A tyrosine at the end of a helix, offering both an aromatic ring and a hydroxyl group, is the most distinctive residue of the site examined here on a DUF1311 domain-containing protein from Legionella.

Target sequence: MSKWILLSGSFFLCLFSLSVHSHSFDKEQLVQRCQILHDELKELESHQYNGVCRHKLALAANKIFSAKIRIVYENYKGAKQDLSVSMNNMKFAEDISCVFKSEITKARMEAREIQRELN

Starting sequence of the 90-residue minibinder: NIIDETAEVMKKKKFKNKKDLKKFLEEMKDEAEELKDEAKENGDDDAADEFEDLMDLIDLFIDAFFGSGLGDKSVEEAKEEFINILKAFQ

Modelled complex:
Amino acid sequence: MSKWILLSGSFFLCLFSLSVHSHSFDKEQLVQRCQILHDELKELESHQYNGVCRHKLALAANKIFSAKIRIVYENYKGAKQDLSVSMNNMKFAEDISCVFKSEITKARMEAREIQRELN
Amino acid sequence: NIIDETAEVMKKKKFKNKKDLKKFLEEMKDEAEELKDEAKENGDDDAADEFEDLMDLIDLFIDAFFGSGLGDKSVEEAKEEFINILKAFQ
């Protein structure tokens, strides 16, 4: 009993606990964060009168949607690439001083935090 | 719109296996590219954007499904996942 418990019970519980603490990102939470970020970017896009600003924010939003789907399917490498492309488009929008530049910066920082969580 | 019309087509289409589904989606992407280019030539930027969105969603599904995703799902379950992606994009 003690030998079997040590091998199957306490080892698995220890490994499971360590795995949860060392591997824990909450996939469903990151999916939710991507959804919220996508919706924020669509809102920021809708306020733009400059066509380049609208286009860049639309591309950024579409890449967040793509990242969300890839997280659902556990393609974390692909999701990180989508987040990088989204951030590049948001940075471009910031650099050309699109309307609500500071909110675009906050959105880009959220994309970065989501990307860090996937590492 | 084009994404909604695609979802309706997919609901009615039957596939023998996952390879047939993938081939159909690749052919649909090629057709969407031709229609995008035609829309651009006609100055219909809204239609061109919709075809580009469809192309991107097809690429997303193929990468997600045939990369690491739905290995144990049936072809009908895979078809439903694509339909769900189209609907979620709306």

Each candidate carries one or two substitutions and is compared with the baseline, the best design up to that point. All structures and effects come from computation, and none is measured experimentally.

## Candidate 1

I85F and A88V enlarge two side chains on binder helix 4. The starting design cannot be placed reliably on the target, so their original contacts are unknown. The paired change is predicted to hurt binding. The candidate's placement is also uncertain, leaving no contacts to explain the result.

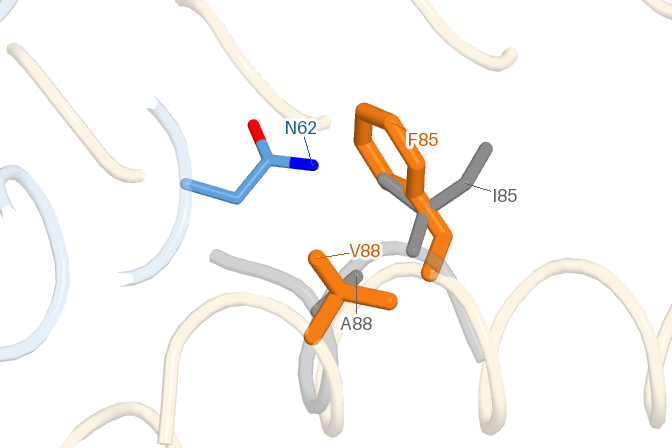
I85F and A88V near target Asn62, with the old binder laid onto the new pose, old side chains in gray, new ones in orange and the target residue in blue. Each close-up shows one of several predicted models, with close polar atoms joined by dashes; a bond that most other predictions lack is treated as absent in the text.

## Candidate 2

D53N turns an aspartate on binder helix 3, with no established contacts, into a neutral amide. Predicted binding improves, and this becomes the baseline. The binder now adopts a defined position, with Asn53 just grazing target Asn62. So light a contact explains little, but an amide may be easier than a carboxylate to shield from water at an interface.

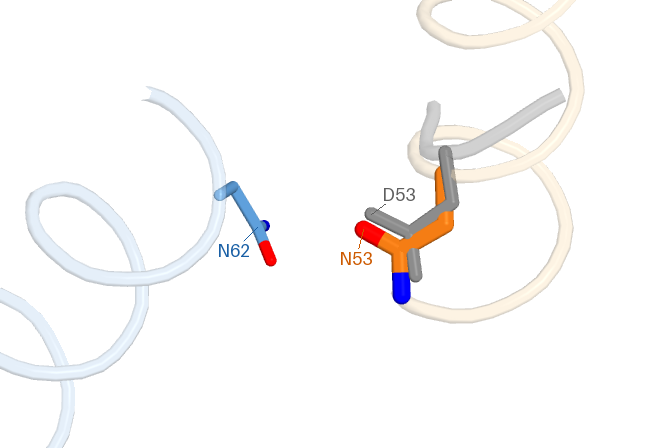
D53N with target Asn62.

## Candidate 3

D63A removes a helix 3 carboxylate that forms a salt bridge with target Arg70 and a hydrogen bond with target Asn75. Bearing this substitution, the binder is expected to bind far less strongly. No dependable complex emerges. Alanine can make neither interaction, and the lost charge pairing is a likely cause.

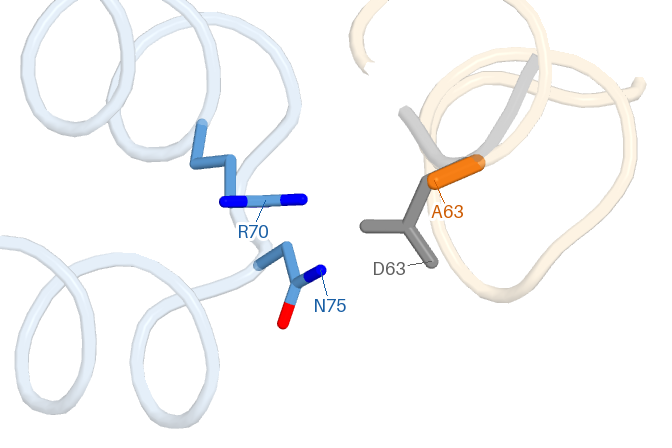
D63A laid onto the baseline pose, with target Arg70 and Asn75.

## Candidate 4

L57F alters a helix 3 leucine resting against target Phe65, while F89T replaces a helix 4 ring that meets target Asn62 and Phe65. Computed affinity stands far below that of the baseline. The binder's position becomes uncertain. Crowding at position 57, lost nonpolar surface at position 89, or both could be responsible.

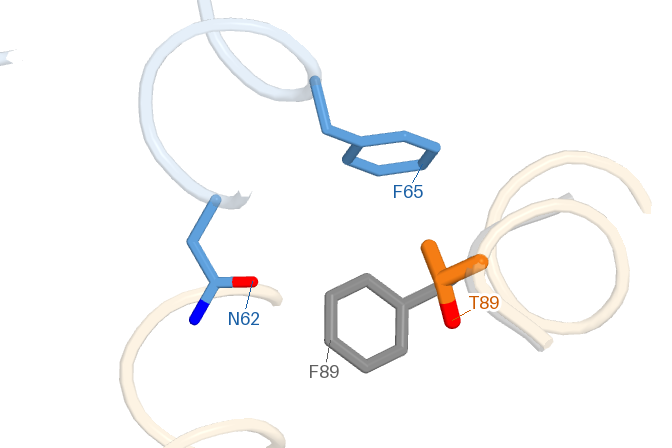
F89T laid onto the baseline pose, with target Asn62 and Phe65.

## Candidate 5

E81A shortens a helix 4 glutamate that hydrogen-bonds to target Tyr73. The candidate is predicted to underperform the baseline by a wide margin. It has no settled orientation, which suggests that, with the surrounding residues as they stand, the binder relies on this glutamate to hold the tyrosine.

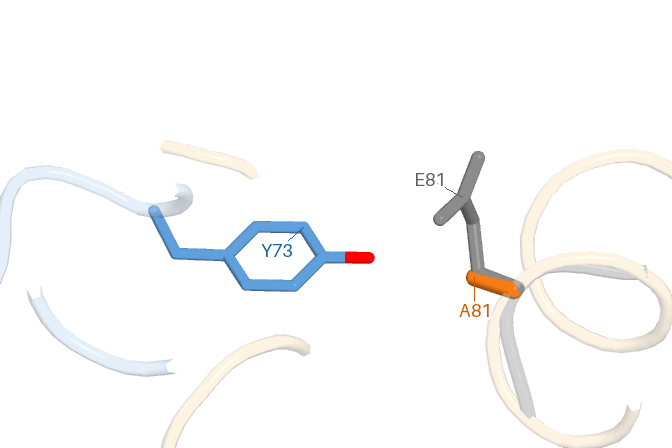
E81A laid onto the baseline pose, with target Tyr73.

## Candidate 6

L57F, now alone, puts an aromatic ring in place of the leucine that contacts target Phe65. The change severely hurts modelled binding. No reliable placement remains, perhaps because the larger, flatter side chain does not fit beside the target's ring. L57F thus suffices for a loss like that of candidate 4, and the effect of F89T stays unknown.

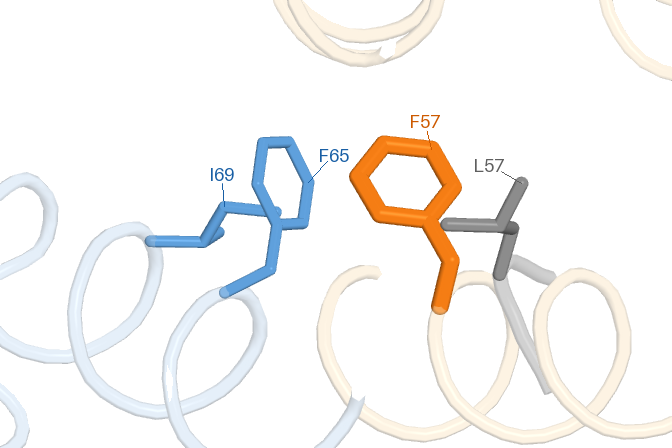
L57F with target Phe65 and Ile69.

## Candidate 7

A64I enlarges a helix 3 alanine lying against target Tyr73, and S68P replaces a loop serine with no persistent target contact. Predicted binding improves greatly, and both substitutions join D53N in the baseline.

Binder Ile64 reaches target Arg70 as well as Tyr73, while binder Pro68 gains no partner. The isoleucine plausibly covers more of the tyrosine ring, and the proline may stiffen the loop, but their contributions cannot be separated. Binder Asp63 loses its hydrogen bond to target Asn75, so that bond appears dispensable.

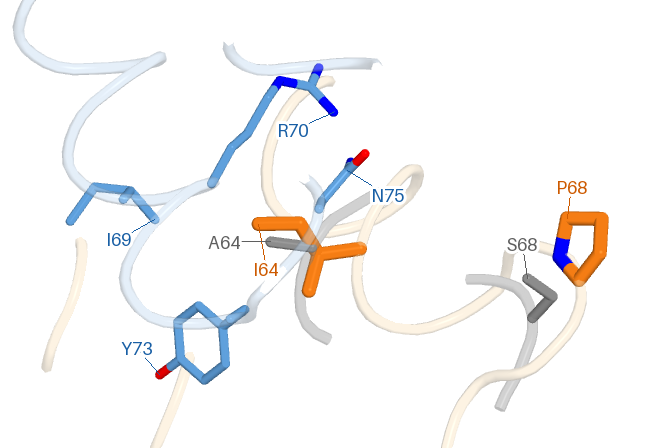
A64I and S68P with target Ile69, Arg70, Tyr73 and Asn75.

## Candidate 8

I85V trims one carbon from a helix 4 isoleucine that sits against target Ile69. With this substitution, the binder is expected to bind less strongly. Val85 touches both Phe65 and Ile69 of the target, so the contacts alone do not explain the decline. The smaller side chain may fill the space less snugly.

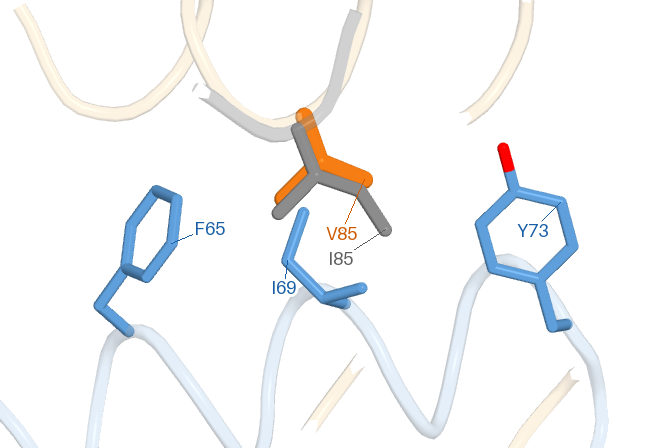
I85V with target Phe65, Ile69 and Tyr73.

## Candidate 9

L60F enlarges a helix 3 leucine nestled among target Ser66, Ile69 and Arg70, and F89Y adds a hydroxyl to the ring beside target Asn62 and Phe65. Predicted affinity falls far below that of the baseline. The complex is no longer well defined. The new ring may be too bulky or the hydroxyl costly to bury, and the pair does not distinguish these possibilities.

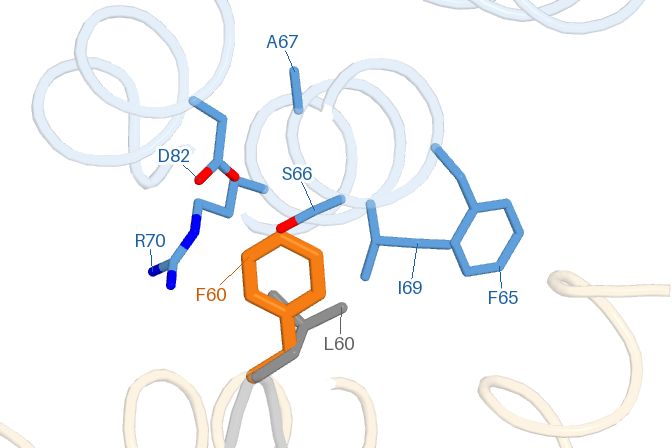
L60F laid onto the baseline pose, with target Phe65, Ser66, Ala67, Ile69, Arg70 and Asp82.

## Candidate 10

E41K reverses the charge of a helix 2 residue that has no lasting contact with the target. The candidate is predicted to perform much like the baseline, which is retained. The lysine also finds no target partner, consistent with a position outside the interface.

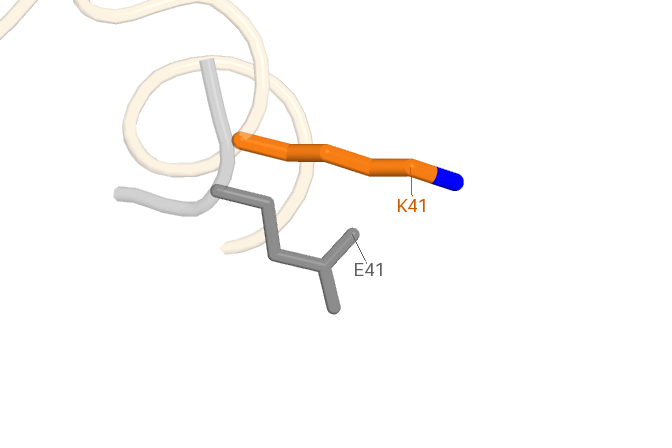
E41K, with no target residue close enough to draw.

## Candidate 11

L60I exchanges the leucine that contacts target Ser66, Ile69 and Arg70 for its isomer. The change is predicted to hurt binding badly. Binder Ile60 still meets Ser66 and Ile69 but no longer reaches Arg70. Size and hydrophobicity hardly differ, so shape is the likely cause, as isoleucine branches closer to the backbone.

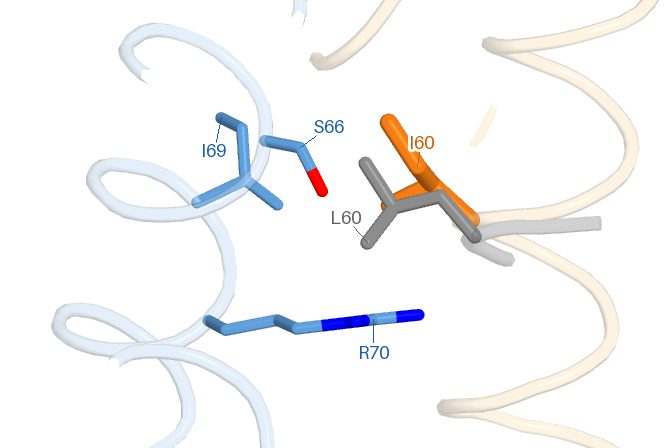
L60I with target Ser66, Ile69 and Arg70.

## Candidate 12

N17T swaps one small polar residue for another at a binder loop position that does not steadily engage the target. Computed binding remains comparable, and the substitution is not kept. The threonine likewise stays clear of the target, which probably accounts for the result.

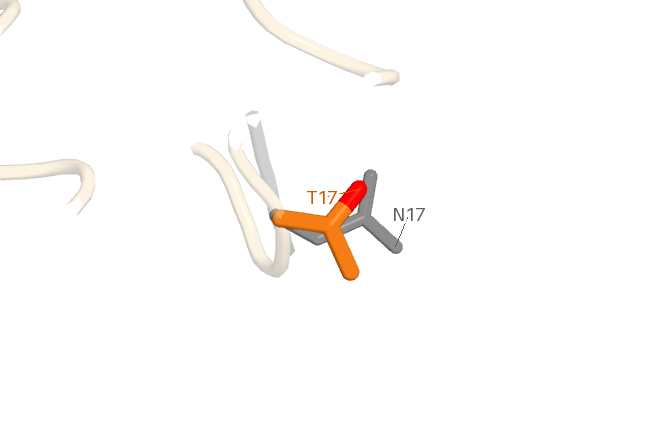
N17T, with no target residue within drawing range.

## Candidate 13

E5A removes a helix 1 charge with no regular partner on the target. Bearing this substitution, the binder is expected to bind with about the same strength, and the baseline stands. The alanine adds no contact, so this position appears to matter little for recognition.

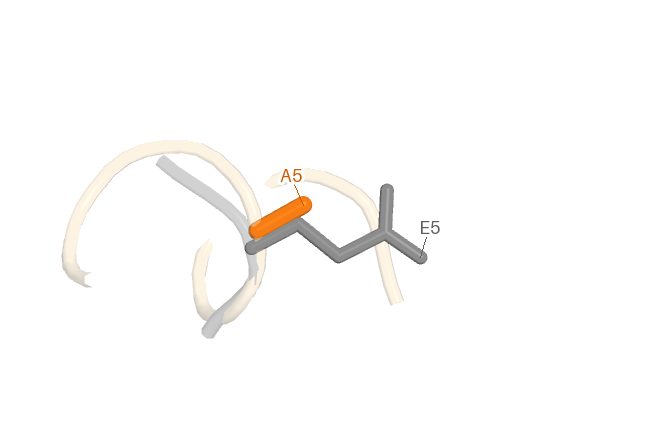
E5A, with no target residue near enough to show.

## Candidate 14

I85Y and A88F place aromatic rings on helix 4, where the isoleucine contacts target Ile69 and the alanine contacts target Phe65. Modelled affinity stands far below that of the baseline. The binder cannot be positioned with confidence. As in candidate 1, enlarging both residues is unfavorable, which suggests limited room without showing which position is responsible.

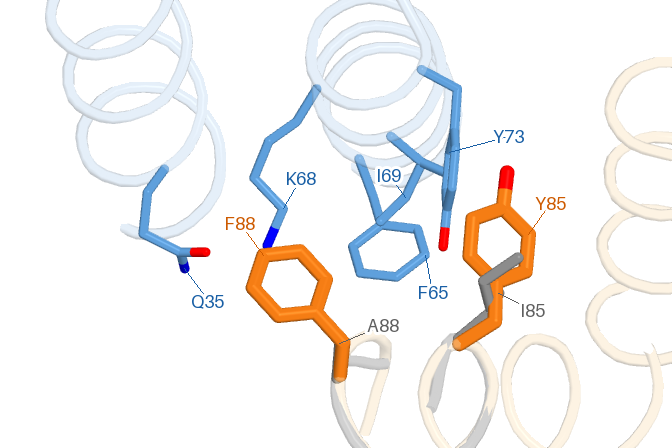
I85Y and A88F laid onto the baseline pose, with target Gln35, Phe65, Lys68, Ile69 and Tyr73.

## Candidate 15

I64R replaces the isoleucine lying against target Arg70 and Tyr73, and F89P replaces the ring that meets target Asn62 and Phe65. The candidate is predicted to underperform the baseline heavily. No trustworthy binding mode results. The new arginine could repel target Arg70, while proline removes aromatic surface and may disturb the end of helix 4. Either or both may contribute.

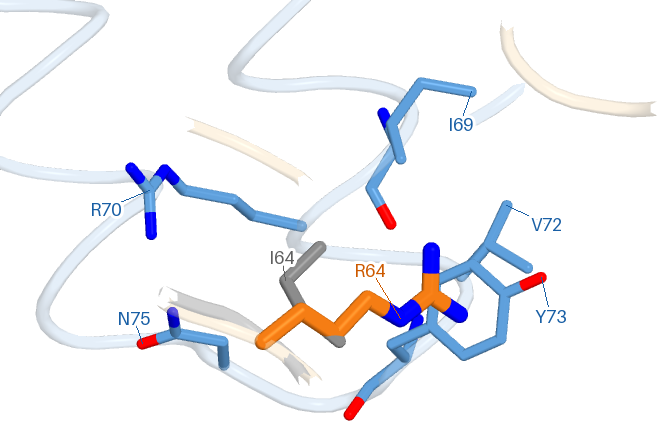
I64R laid onto the baseline pose, with target Ile69, Arg70, Val72, Tyr73 and Asn75.

## Candidate 16

L57H introduces a polar ring where the helix 3 leucine leans on target Phe65. The change sharply hurts predicted binding. The binder's placement is again unresolved. Since phenylalanine is also poorly tolerated here, the position seems to suit a flexible aliphatic side chain better than a flat ring, whether polar or not.

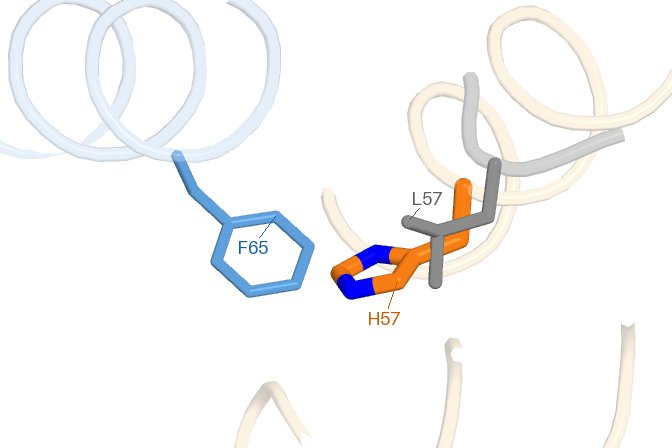
L57H with target Phe65.

## Candidate 17

F65M replaces the binder's own Phe65, a helix 3 residue in contact with target Tyr73. E81A removes the helix 4 glutamate that lies against and hydrogen-bonds to the same tyrosine. Predicted binding improves greatly, and both substitutions are kept.

Binder Met65 has no sustained target contact, and Ala81 only brushes the tyrosine. A binder loop takes over, with Gly69 forming a backbone-to-backbone hydrogen bond to target Tyr73 and Leu70 settling against that residue. Binder Ile64 also trades its contact with target Arg70 for one with Asn75.

The two substitutions may make room for the loop to approach. E81A alone is strongly unfavorable in candidate 5, so its effect appears to depend on context. That candidate lacks A64I and S68P as well as F65M, so the reversal cannot be assigned to the methionine alone.

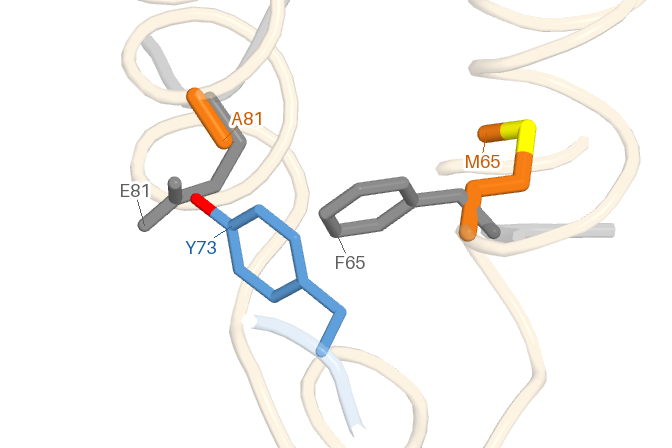
E81A and F65M with target Tyr73.

## Final design

Candidate 17 is the best design overall. It carries D53N, A64I, F65M, S68P and E81A, has a confidently modelled interface, and is predicted to bind far better than the starting design.

Final sequence: NIIDETAEVMKKKKFKNKKDLKKFLEEMKDEAEELKDEAKENGDDDAADEFENLMDLIDLFIDIMFGPGLGDKSVEEAKEAFINILKAFQ

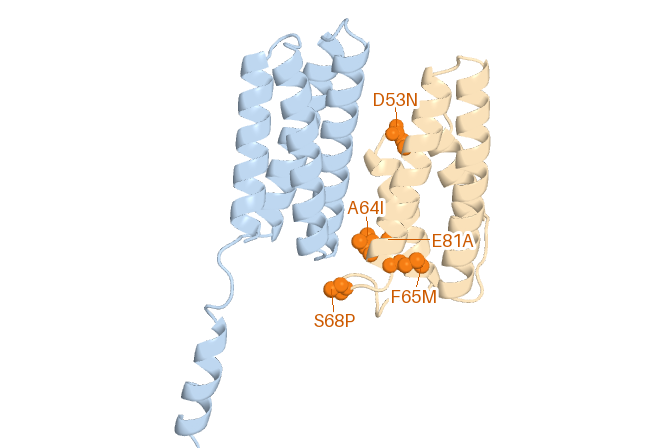
The whole final complex, with the target in pale blue, the binder in pale orange and side chains that differ from the start as orange spheres.

## What the predictions favor

The predictions favor a closely fitted nonpolar surface on binder helices 3 and 4, set against the target helix that bears Phe65, Ile69 and Tyr73. Leucine is preferred at binder position 57, against target Phe65, and at position 60, where it spans target Ser66, Ile69 and Arg70. Isoleucine suits position 85, over target Phe65 and Ile69. Binder Ala88 and Phe89 complete the cover of target Phe65, although neither is varied alone.

Around this core, the favored binder has a neutral Asn53, which hydrogen-bonds to target Asn62 in the final model, and an acidic Asp63 paired with target Arg70. Target Tyr73 is best accommodated by the binder's nonpolar Ile64 and Leu70 and the backbone of Gly69, an arrangement seen with Met65, Pro68 and Ala81 present together.

The substitutions at binder positions 5, 17 and 41 make little predicted difference. The predictions argue against rings at position 57, isoleucine at 60, loss of the carboxylate at 63, a shorter side chain at 85, and added bulk at 85 and 88 together. They also disfavor removing binder Glu81 unless other contacts can take over at target Tyr73.